# Side-chain recognition between a minibinder and a Bacillales cytoplasmic protein

A valine set in a glycine-rich loop was the most distinctive residue of the site, a compact hydrocarbon side chain amid the polar groups of the backbone. It belonged to the target, a cytoplasmic protein from Bacillales, which a 94-residue minibinder faced mainly with its strands.

Target sequence: MTIYIAFLRGINVGGHNKIKMAELKQMFEKMGFKRVKTYIQSGNVLFESDEKEQFIHEHIEHEIKAVFGFAISVVLRTFSELERITEECPFSKEAIMAAEASSEGESLYVALLLEVPSQEKIERLSAFRTEYEDFQVEGREVYLLLRKSIRNSKLAINVQKLGVPVTIRNWKTMNKLTALAKEIEA

Starting binder sequence: MKFKLEYHFDISDEGEAYAAFYVILDEEYAKPDDEFDDIWVVFYLPENFDVKKMAKELKEKINGKDLTEDEVKSILKESIKKYGVTEYESLNLD

In silico complex, binder last:
């Protein structure tokens, strides 16, 4: 049995794709996933399964469309991957703390990509580095360090143009999900 | 029942900033048979919107208080109106 986190893209914001977390939980349970838990309205679902990751991913996207009537991209990570994301952040703790001191909100965000982006697309993203907005790519993750605000961040906007489905979560959410997954494992 | 307010200052998949306010049971005081579906409110941030001020006021009214579900909903609705939030998404706020 492997612990997974499903990250739903683009729900419950902007007046579209409204999903109740209780109904999302019920859908996952009906699919046969174990120990299902949702966290907050952005659509983060922890569960256990012994199925192959690709099958899980395709089945969840299919069931979302069948149950809720609209198509949603889903990014899937294992608990092991989530631990790596939170423990191996390429920005130093000092850089993060300094950015938090100057930022309007949380300073560190993780863009979760469905696939590893091409090097060419990563190079294009570098044009949006400034003294206030930086990024680092680690496999299927793009870490965004925002020293002022996420408001009108050209970097965050252009991460969506990497040519693969992307969803962004703040650092607080990533750490909370890691903690919740540890509770499930225990 | 006792509740906690969480808030998130987040970005959409289109790169637009939004606030998310999330009311949950305070698990320190929750009884096994307490029933509560989490309440949330999400809206895109207007220019010059002070999310921290709204969050601070909501925490003062909600955290550590013994409230009914209806009282919490009223506190949220009043804050939304006070801060001029006219376009928002919510669940379980009705």
């Amino acid at each position: 049995m492997t612990i997974y986190i499903a990250f739903l893209r683009g729900i419950n914001v902007g007046g579209h794709n409204k999903i109740k977390m209780a109904e999302l939980k019920q859908m996952f349970e009906k699919m046969g996933f174990k120990r299902v838990k949702t966290y907050i309205q952005s659509g983060n679902v922890l569960f256990e399964s012994d199925e192959k990751e690709q099958f899980i991913h395709e089945h969840i996207e299919h069931e979302i469309k069948a149950v809720f009537g609209f198509a949603i991209s889903v990014v899937l990570r294992t608990f092991s991957e989530l631990e790596r994301i939170t423990e191996e952040c390429p920005f130093s703790k000092e850089a993060i703390m300094a950015a938090e001191a100057s930022s309007e909100g949380e300073s560190l965000y993780v863009a979760l990509l469905l696939e590893v982006p091409s090097q060419e697309k990563i190079e294009r993203l570098s044009a949006f580095r400034t003294e206030y907005e930086d990024f680092q790519v680690e496999g299927r993750e793009v870490y965004l360090l925002l020293r002022k605000s996420i408001r009108n961040s050209k970097l965050a906007i252009n991460v969506q143009k990497l040519g693969v489905p992307v969803t962004i979560r703040n650092w607080k959410t990533m750490n909370k999900l890691t903690a919740l997954a540890k509770e499930i494992e225990a | 029942m006792k509740f906690k307010l969480e808030y998130h200052f987040d970005i959409s998949d289109e790169g637009e900033a939004y606030a998310a306010f999330y009311v949950i049971l305070d698990e320190e005081y929750a009884k096994p048979d307490d029933e509560f579906d989490d309440i949330w409110v999400v809206f895109y941030l207007p220019e010059n919107f002070d999310v921290k001020k709204m969050a601070k006021e909501l925490k003062e009214k909600i955290n550590g208080k013994d409230l009914t579900e209806d009282e919490v909903k009223s506190i949220l609705k009043e804050s939304i109106k006070k801060y001029g939030v006219t376009e928002y998404e919510s669940l379980n706020l009705d």

All structures and effects on binding came from comparing computed models, and none was measured. Each design was made from, and judged against, the best one so far, called the incumbent.

## H8W and V42L

With H8W and V42L introduced, the predicted verdict for binding was impairment. On the binder's first strand, H8 had lain against target I40 and hydrogen-bonded to target N170. Tryptophan kept I40 and reached target K172 but lost the bond. On the third strand, leucine retained target V13 and let go of target Q41. Binder E6 and Y7 also lost hydrogen bonds, suggesting that the larger ring disturbed its neighbours.

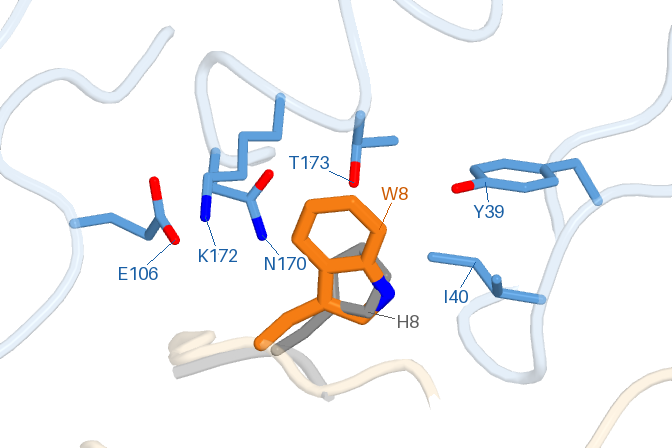
H8W near target I40, N170 and K172, with the old side chain gray, the new one orange and target residues blue. Here and below, any dashes link polar atoms that lie close in one sampled model; only those that persist from model to model count as bonds in the text.

## I11T and Y44Q

What happened to predicted binding with I11T and Y44Q was that it fell steeply. Binder I11, on the first strand, had rested against target I150 and I168, whereas the smaller, more polar threonine reached only I150. Glutamine on the third strand gave up the tyrosine's contacts with target V13 and G14, and binder D13 lost its salt bridge to target R9. Poorer hydrophobic coverage at either position could have been responsible.

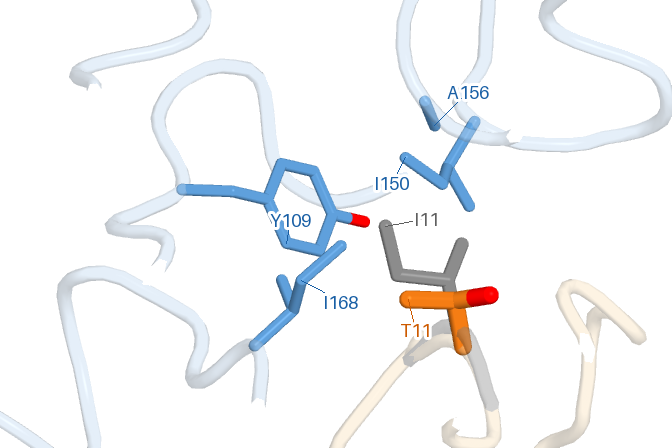
I11T among target Y109, I150, A156 and I168.

## H8Y and L91Y

H8Y with L91Y was a predicted loss for binding. Like tryptophan, tyrosine at position 8 stayed beside target I40 without bonding to target N170. On the fourth strand, binder L91 had leaned on target K18 and K20, whose long hydrocarbon stems can accommodate a leucine, but tyrosine found no lasting partner there.

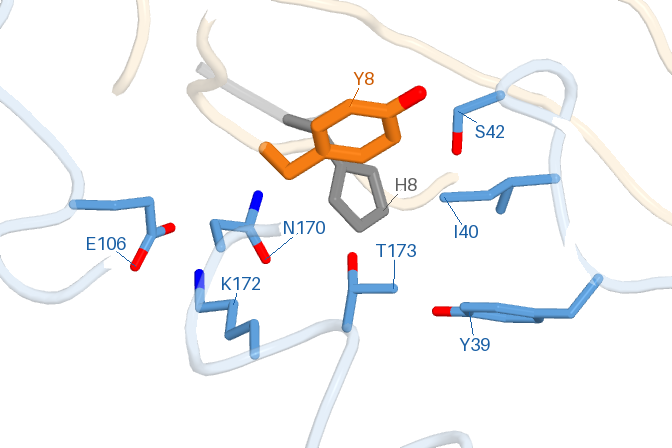
H8Y with target Y39, I40 and N170.

## I11V and E47D

When I11V and E47D were introduced, the modelled verdict for binding was no appreciable change. Valine preserved the contacts with target I150 and I168, and either acid at loop position 47 only grazed target R151. Since valine and threonine are similar in size, nonpolar character may have mattered more than length at position 11.

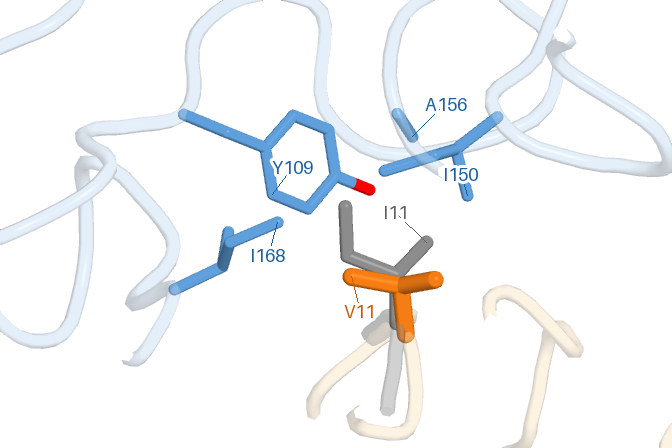
I11V beside target I150 and I168.

## D13Q and K52R

Predicted binding with D13Q and K52R stayed about where it was. Binder D13, in a loop, had made a salt bridge with target R9 and a hydrogen bond to the backbone of target G10. Glutamine touched both residues but made neither bond. On the binder's first helix, arginine bonded to the backbone of target G105, where lysine had only brushed nearby S103 and E104. The changes may have offset each other, or both may have mattered little.

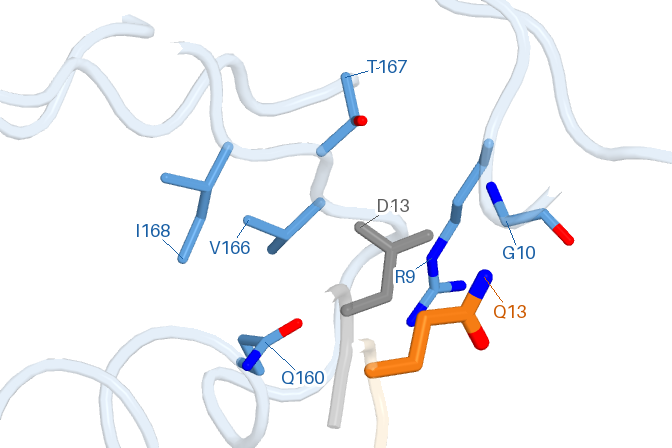
D13Q near target R9, G10 and Q160.

## A20F and L91I

A20F with L91I was a large loss for computed binding. Binder A20, on the second strand, had just reached target Q41, and L91 had met target K18 and K20. The altered binder could not be placed reliably, so no new contacts explained the result. Crowding by phenylalanine was plausible, as was a poor fit of the β-branched isoleucine.

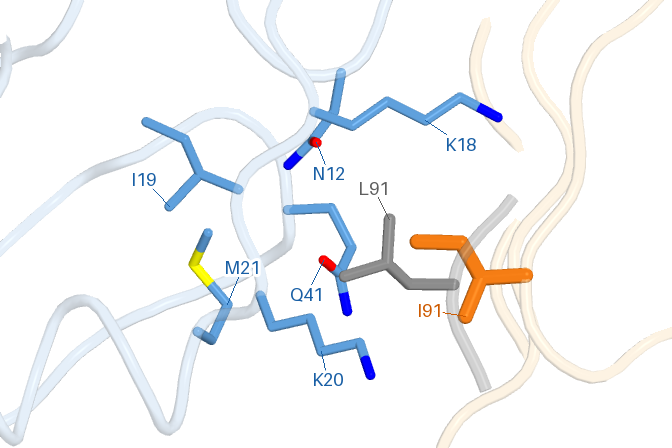
L91I with target K18, I19, K20 and Q41.

## D10N and A17P

With D10N and A17P in place, the predicted verdict for binding was essentially no change. Asparagine kept the first strand's hydrogen bond to target N170, which evidently needed no negative charge. On the second strand, proline added target I150 to alanine's contact with target R151, while binder V42 slipped away from target V13. The starting design remained the incumbent.

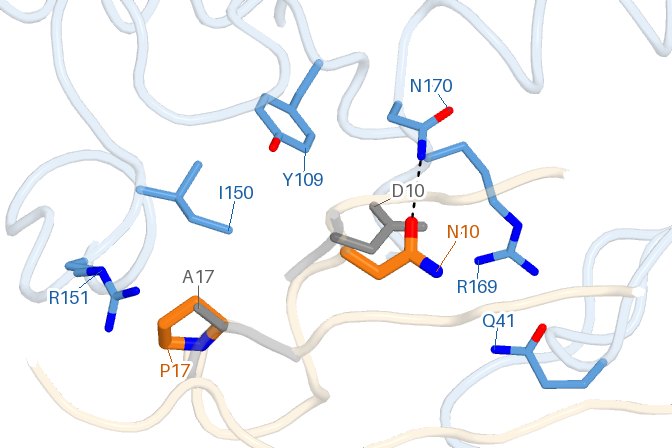
D10N and A17P near target I150, R151 and N170.

## F9I, D10Y and G15I

What happened to modelled binding with F9I, D10Y and G15I was that it dropped sharply. In the incumbent, binder F9 had lain across target E104, G105 and I150, D10 had bonded to target N170, and G15 had skimmed target I157. No dependable arrangement emerged for the variant. Added bulk at position 10 or 15 may have obstructed the interface, although the loss of the ring at 9 could not be assessed separately.

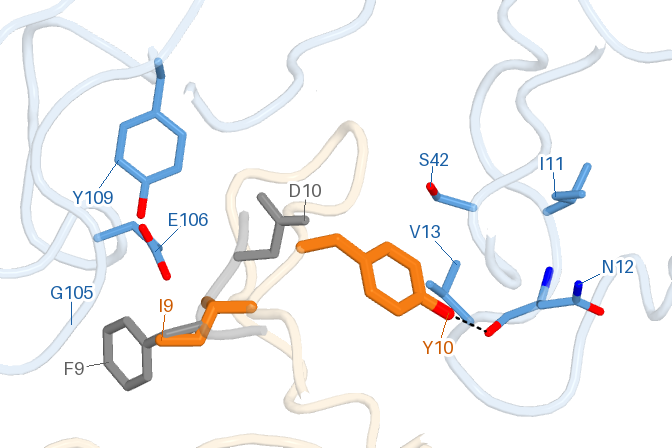
F9I and D10Y with target N12, V13, G105, E106 and Y109.

## H8L, D10Y and G15I

H8L, D10Y and G15I together were a large predicted loss for binding. Leucine had no polar group to replace histidine's bond to target N170, but the binder's position was again too uncertain for contacts to be read. Suspicion fell on D10Y and G15I, shared with the preceding design, without singling out either.

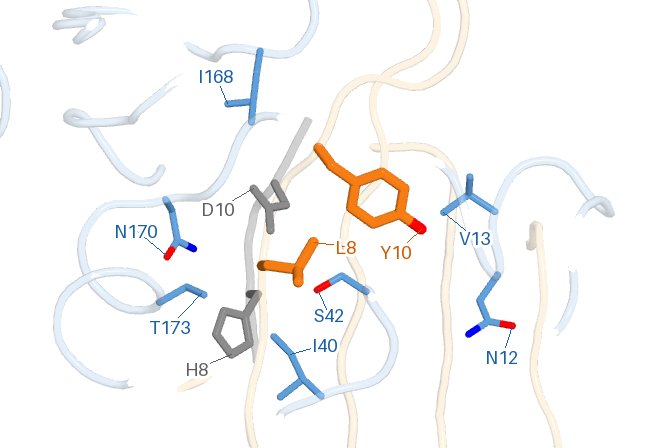
H8L and D10Y near target V13, I40 and N170.

## D10N and K59E

Once D10N and K59E were introduced, the computed verdict for binding was improvement. Asparagine again kept the bond to target N170, and position 59, on the first helix, had no persistent contact before or after. Binder F9 exchanged target E104 and I150 for E106, while binder K52 engaged target S103 and E104. Because D10N had been neutral alongside A17P, either K59E helped indirectly or proline had masked a benefit. The contacts did not settle the matter, and both changes entered the new incumbent.

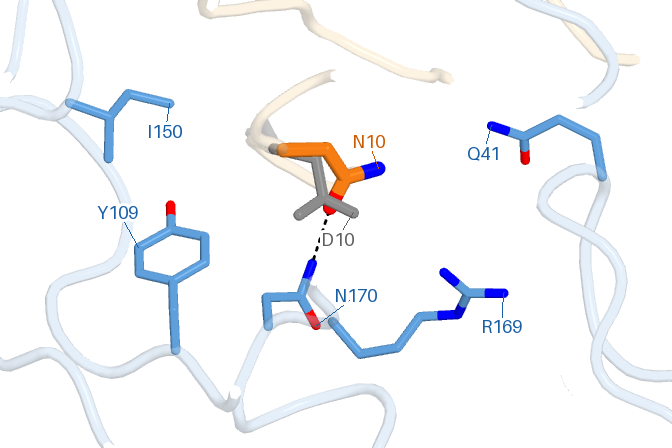
D10N beside target Y109, R169 and N170.

## F9Y and Y44M

With F9Y and Y44M, predicted binding held roughly level. Tyrosine at 9 kept target G105 and E106, reached target E104, and added backbone hydrogen bonds to target E106 and N170. Methionine at 44 made only glancing contact with target V13 and G14, where the ring had rested. Gains at one position may have balanced losses at the other, and neither change was kept.

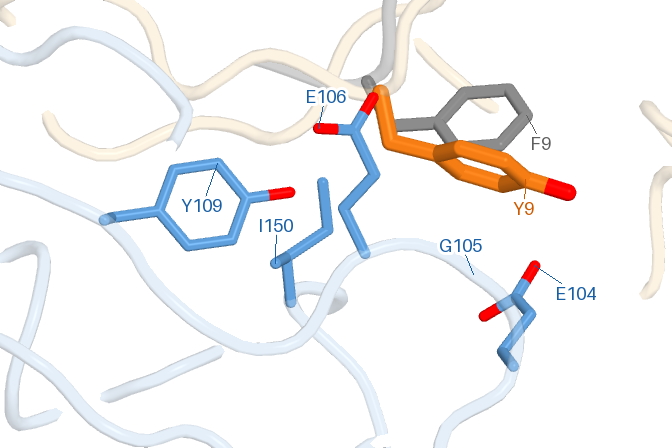
F9Y with target E104, G105, E106 and Y109.

## F9T and E47N

F9T with E47N was about binding-neutral in the prediction. Threonine traded the ring's contacts with target G105 and E106 for hydrogen bonds to target Y109 and the E106 backbone, suggesting that this partly polar patch accepted either kind of interaction. Asparagine at 47 lost only a faint contact with target R151. The incumbent stood.

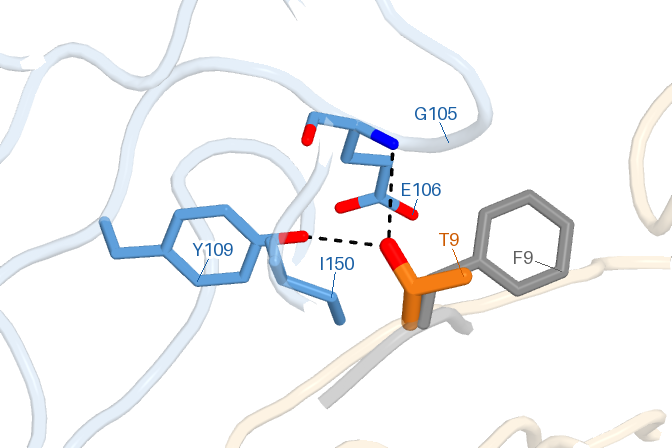
F9T near target G105, E106 and Y109.

## Y7R and Y18D

With Y7R and Y18D introduced, the predicted verdict for binding was severe impairment. Binder Y7 had used its backbone to bond to target K172, while Y18, on the second strand, had covered target V13. The variant had no trustworthy placement. Putting a carboxylate against the valine was a plausible cause, since arginine could in principle keep a backbone bond, but the changes were not separated.

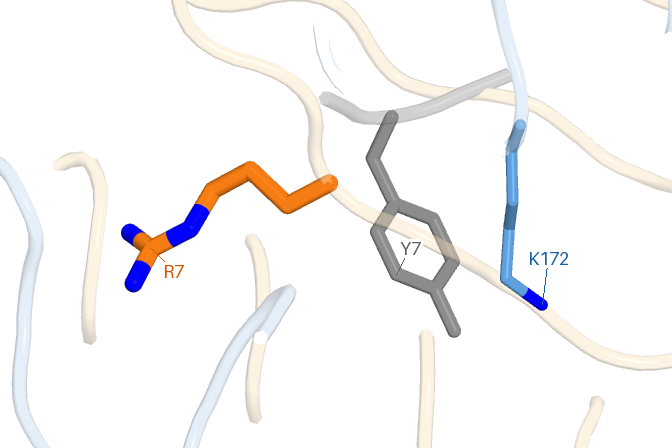
Y7R beside target K172.

## Y7L, V42I and N92E

What happened to predicted binding with Y7L, V42I and N92E was that it rose. Leucine kept the backbone bond to target K172, and glutamate brought loop position 92, previously out of steady contact, just within reach of target K20. Isoleucine at 42 retained target V13 and lost Q41, exactly as leucine had, so losing Q41 was unlikely by itself to explain that earlier setback. Elsewhere, binder F9 gained a backbone bond to target N170, and binder D13 exchanged its salt bridge for a hydrogen bond to target Q160. No single change could be credited, and all three were carried forward.

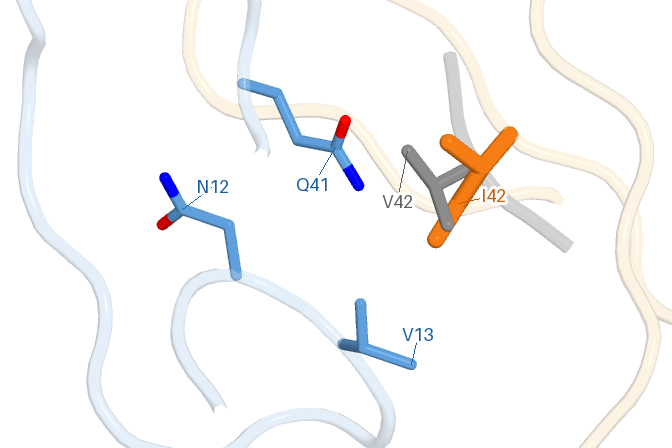
V42I with target N12, V13 and Q41.

## W40S and L91M

W40S with L91M was a gain for modelled binding. On the third strand, tryptophan had touched target N12 and Q41, and serine kept only Q41. Methionine at 91 left target K20, retained K18, and extended to N12, I19 and Q41. Removing the bulky ring may have opened room for this flexible side chain, though neither change was tried alone. Binder D13 also recovered its salt bridge to target R9, and the design became the incumbent.

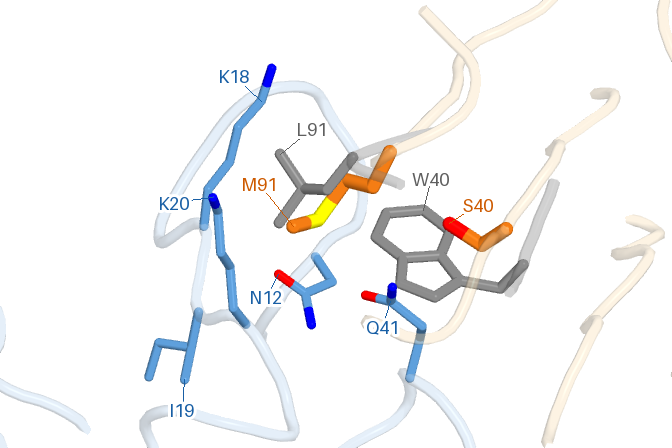
L91M and W40S among target N12, K18, I19, K20 and Q41.

## H8E and M91N

When H8E and M91N were introduced, the predicted verdict for binding was impairment. Glutamate lost histidine's bond to target N170 and its contact with target K172. The shorter, polar asparagine gave up methionine's broad footprint and merely brushed target Q41. Either loss could have contributed, and neither change was retained.

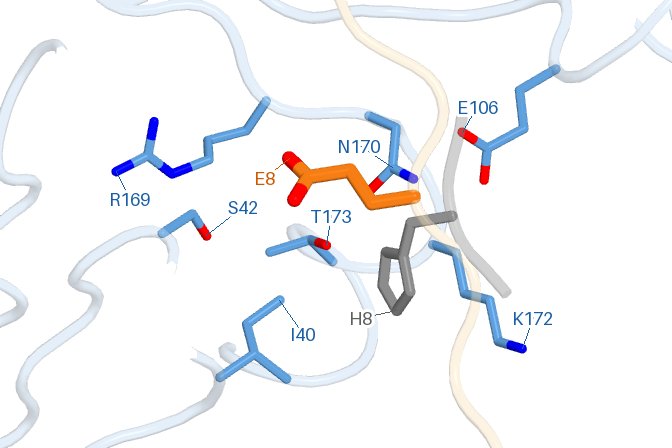
H8E near target I40, E106, N170 and K172.

## The resulting binder

The best design overall carried Y7L, D10N, W40S, V42I, K59E, L91M and N92E, and its predicted binding ranked far above that of the start.

Final binder sequence: MKFKLELHFNISDEGEAYAAFYVILDEEYAKPDDEFDDISVIFYLPENFDVKKMAKELEEKINGKDLTEDEVKSILKESIKKYGVTEYESMELD

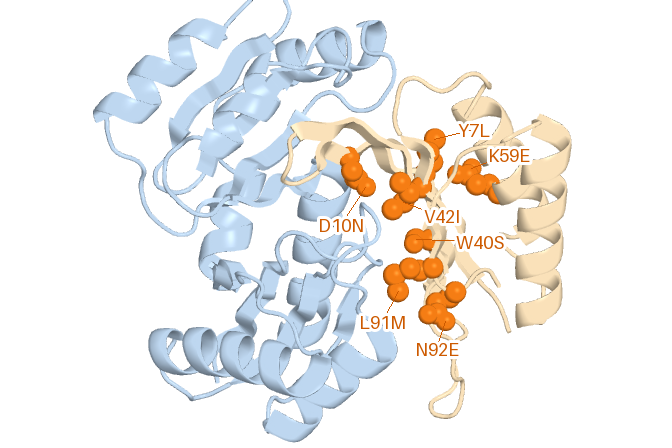
The final complex, with the target pale blue, the binder pale orange and side chains that differ from the start as orange spheres.

## What the target wanted

Along the binder's first strand, the predictions favored backbone hydrogen bonds from positions 7 and 9, both of which tolerated different side chains. They favored histidine at 8 and a small polar residue such as asparagine at 10, each bonded to target N170, and isoleucine or valine at 11 against target I150 and I168. Aspartate at 13 paired with target R9, although that salt bridge appeared dispensable.

Around target V13, the favored binder supplied nonpolar surface from Y18, I42 and Y44. Beside this patch, it combined a small residue at 40 with a flexible methionine at 91 that reached target N12, K18, I19 and Q41.

The choices to avoid were all inferred from combined changes. The predictions disfavored designs that replaced H8, put bulky residues at 10, 15 or 20, or placed tyrosine, isoleucine or asparagine at 91. They also went against threonine at 11, aspartate at 18 and glutamine at 44, each a polar side chain where the target offered hydrocarbon.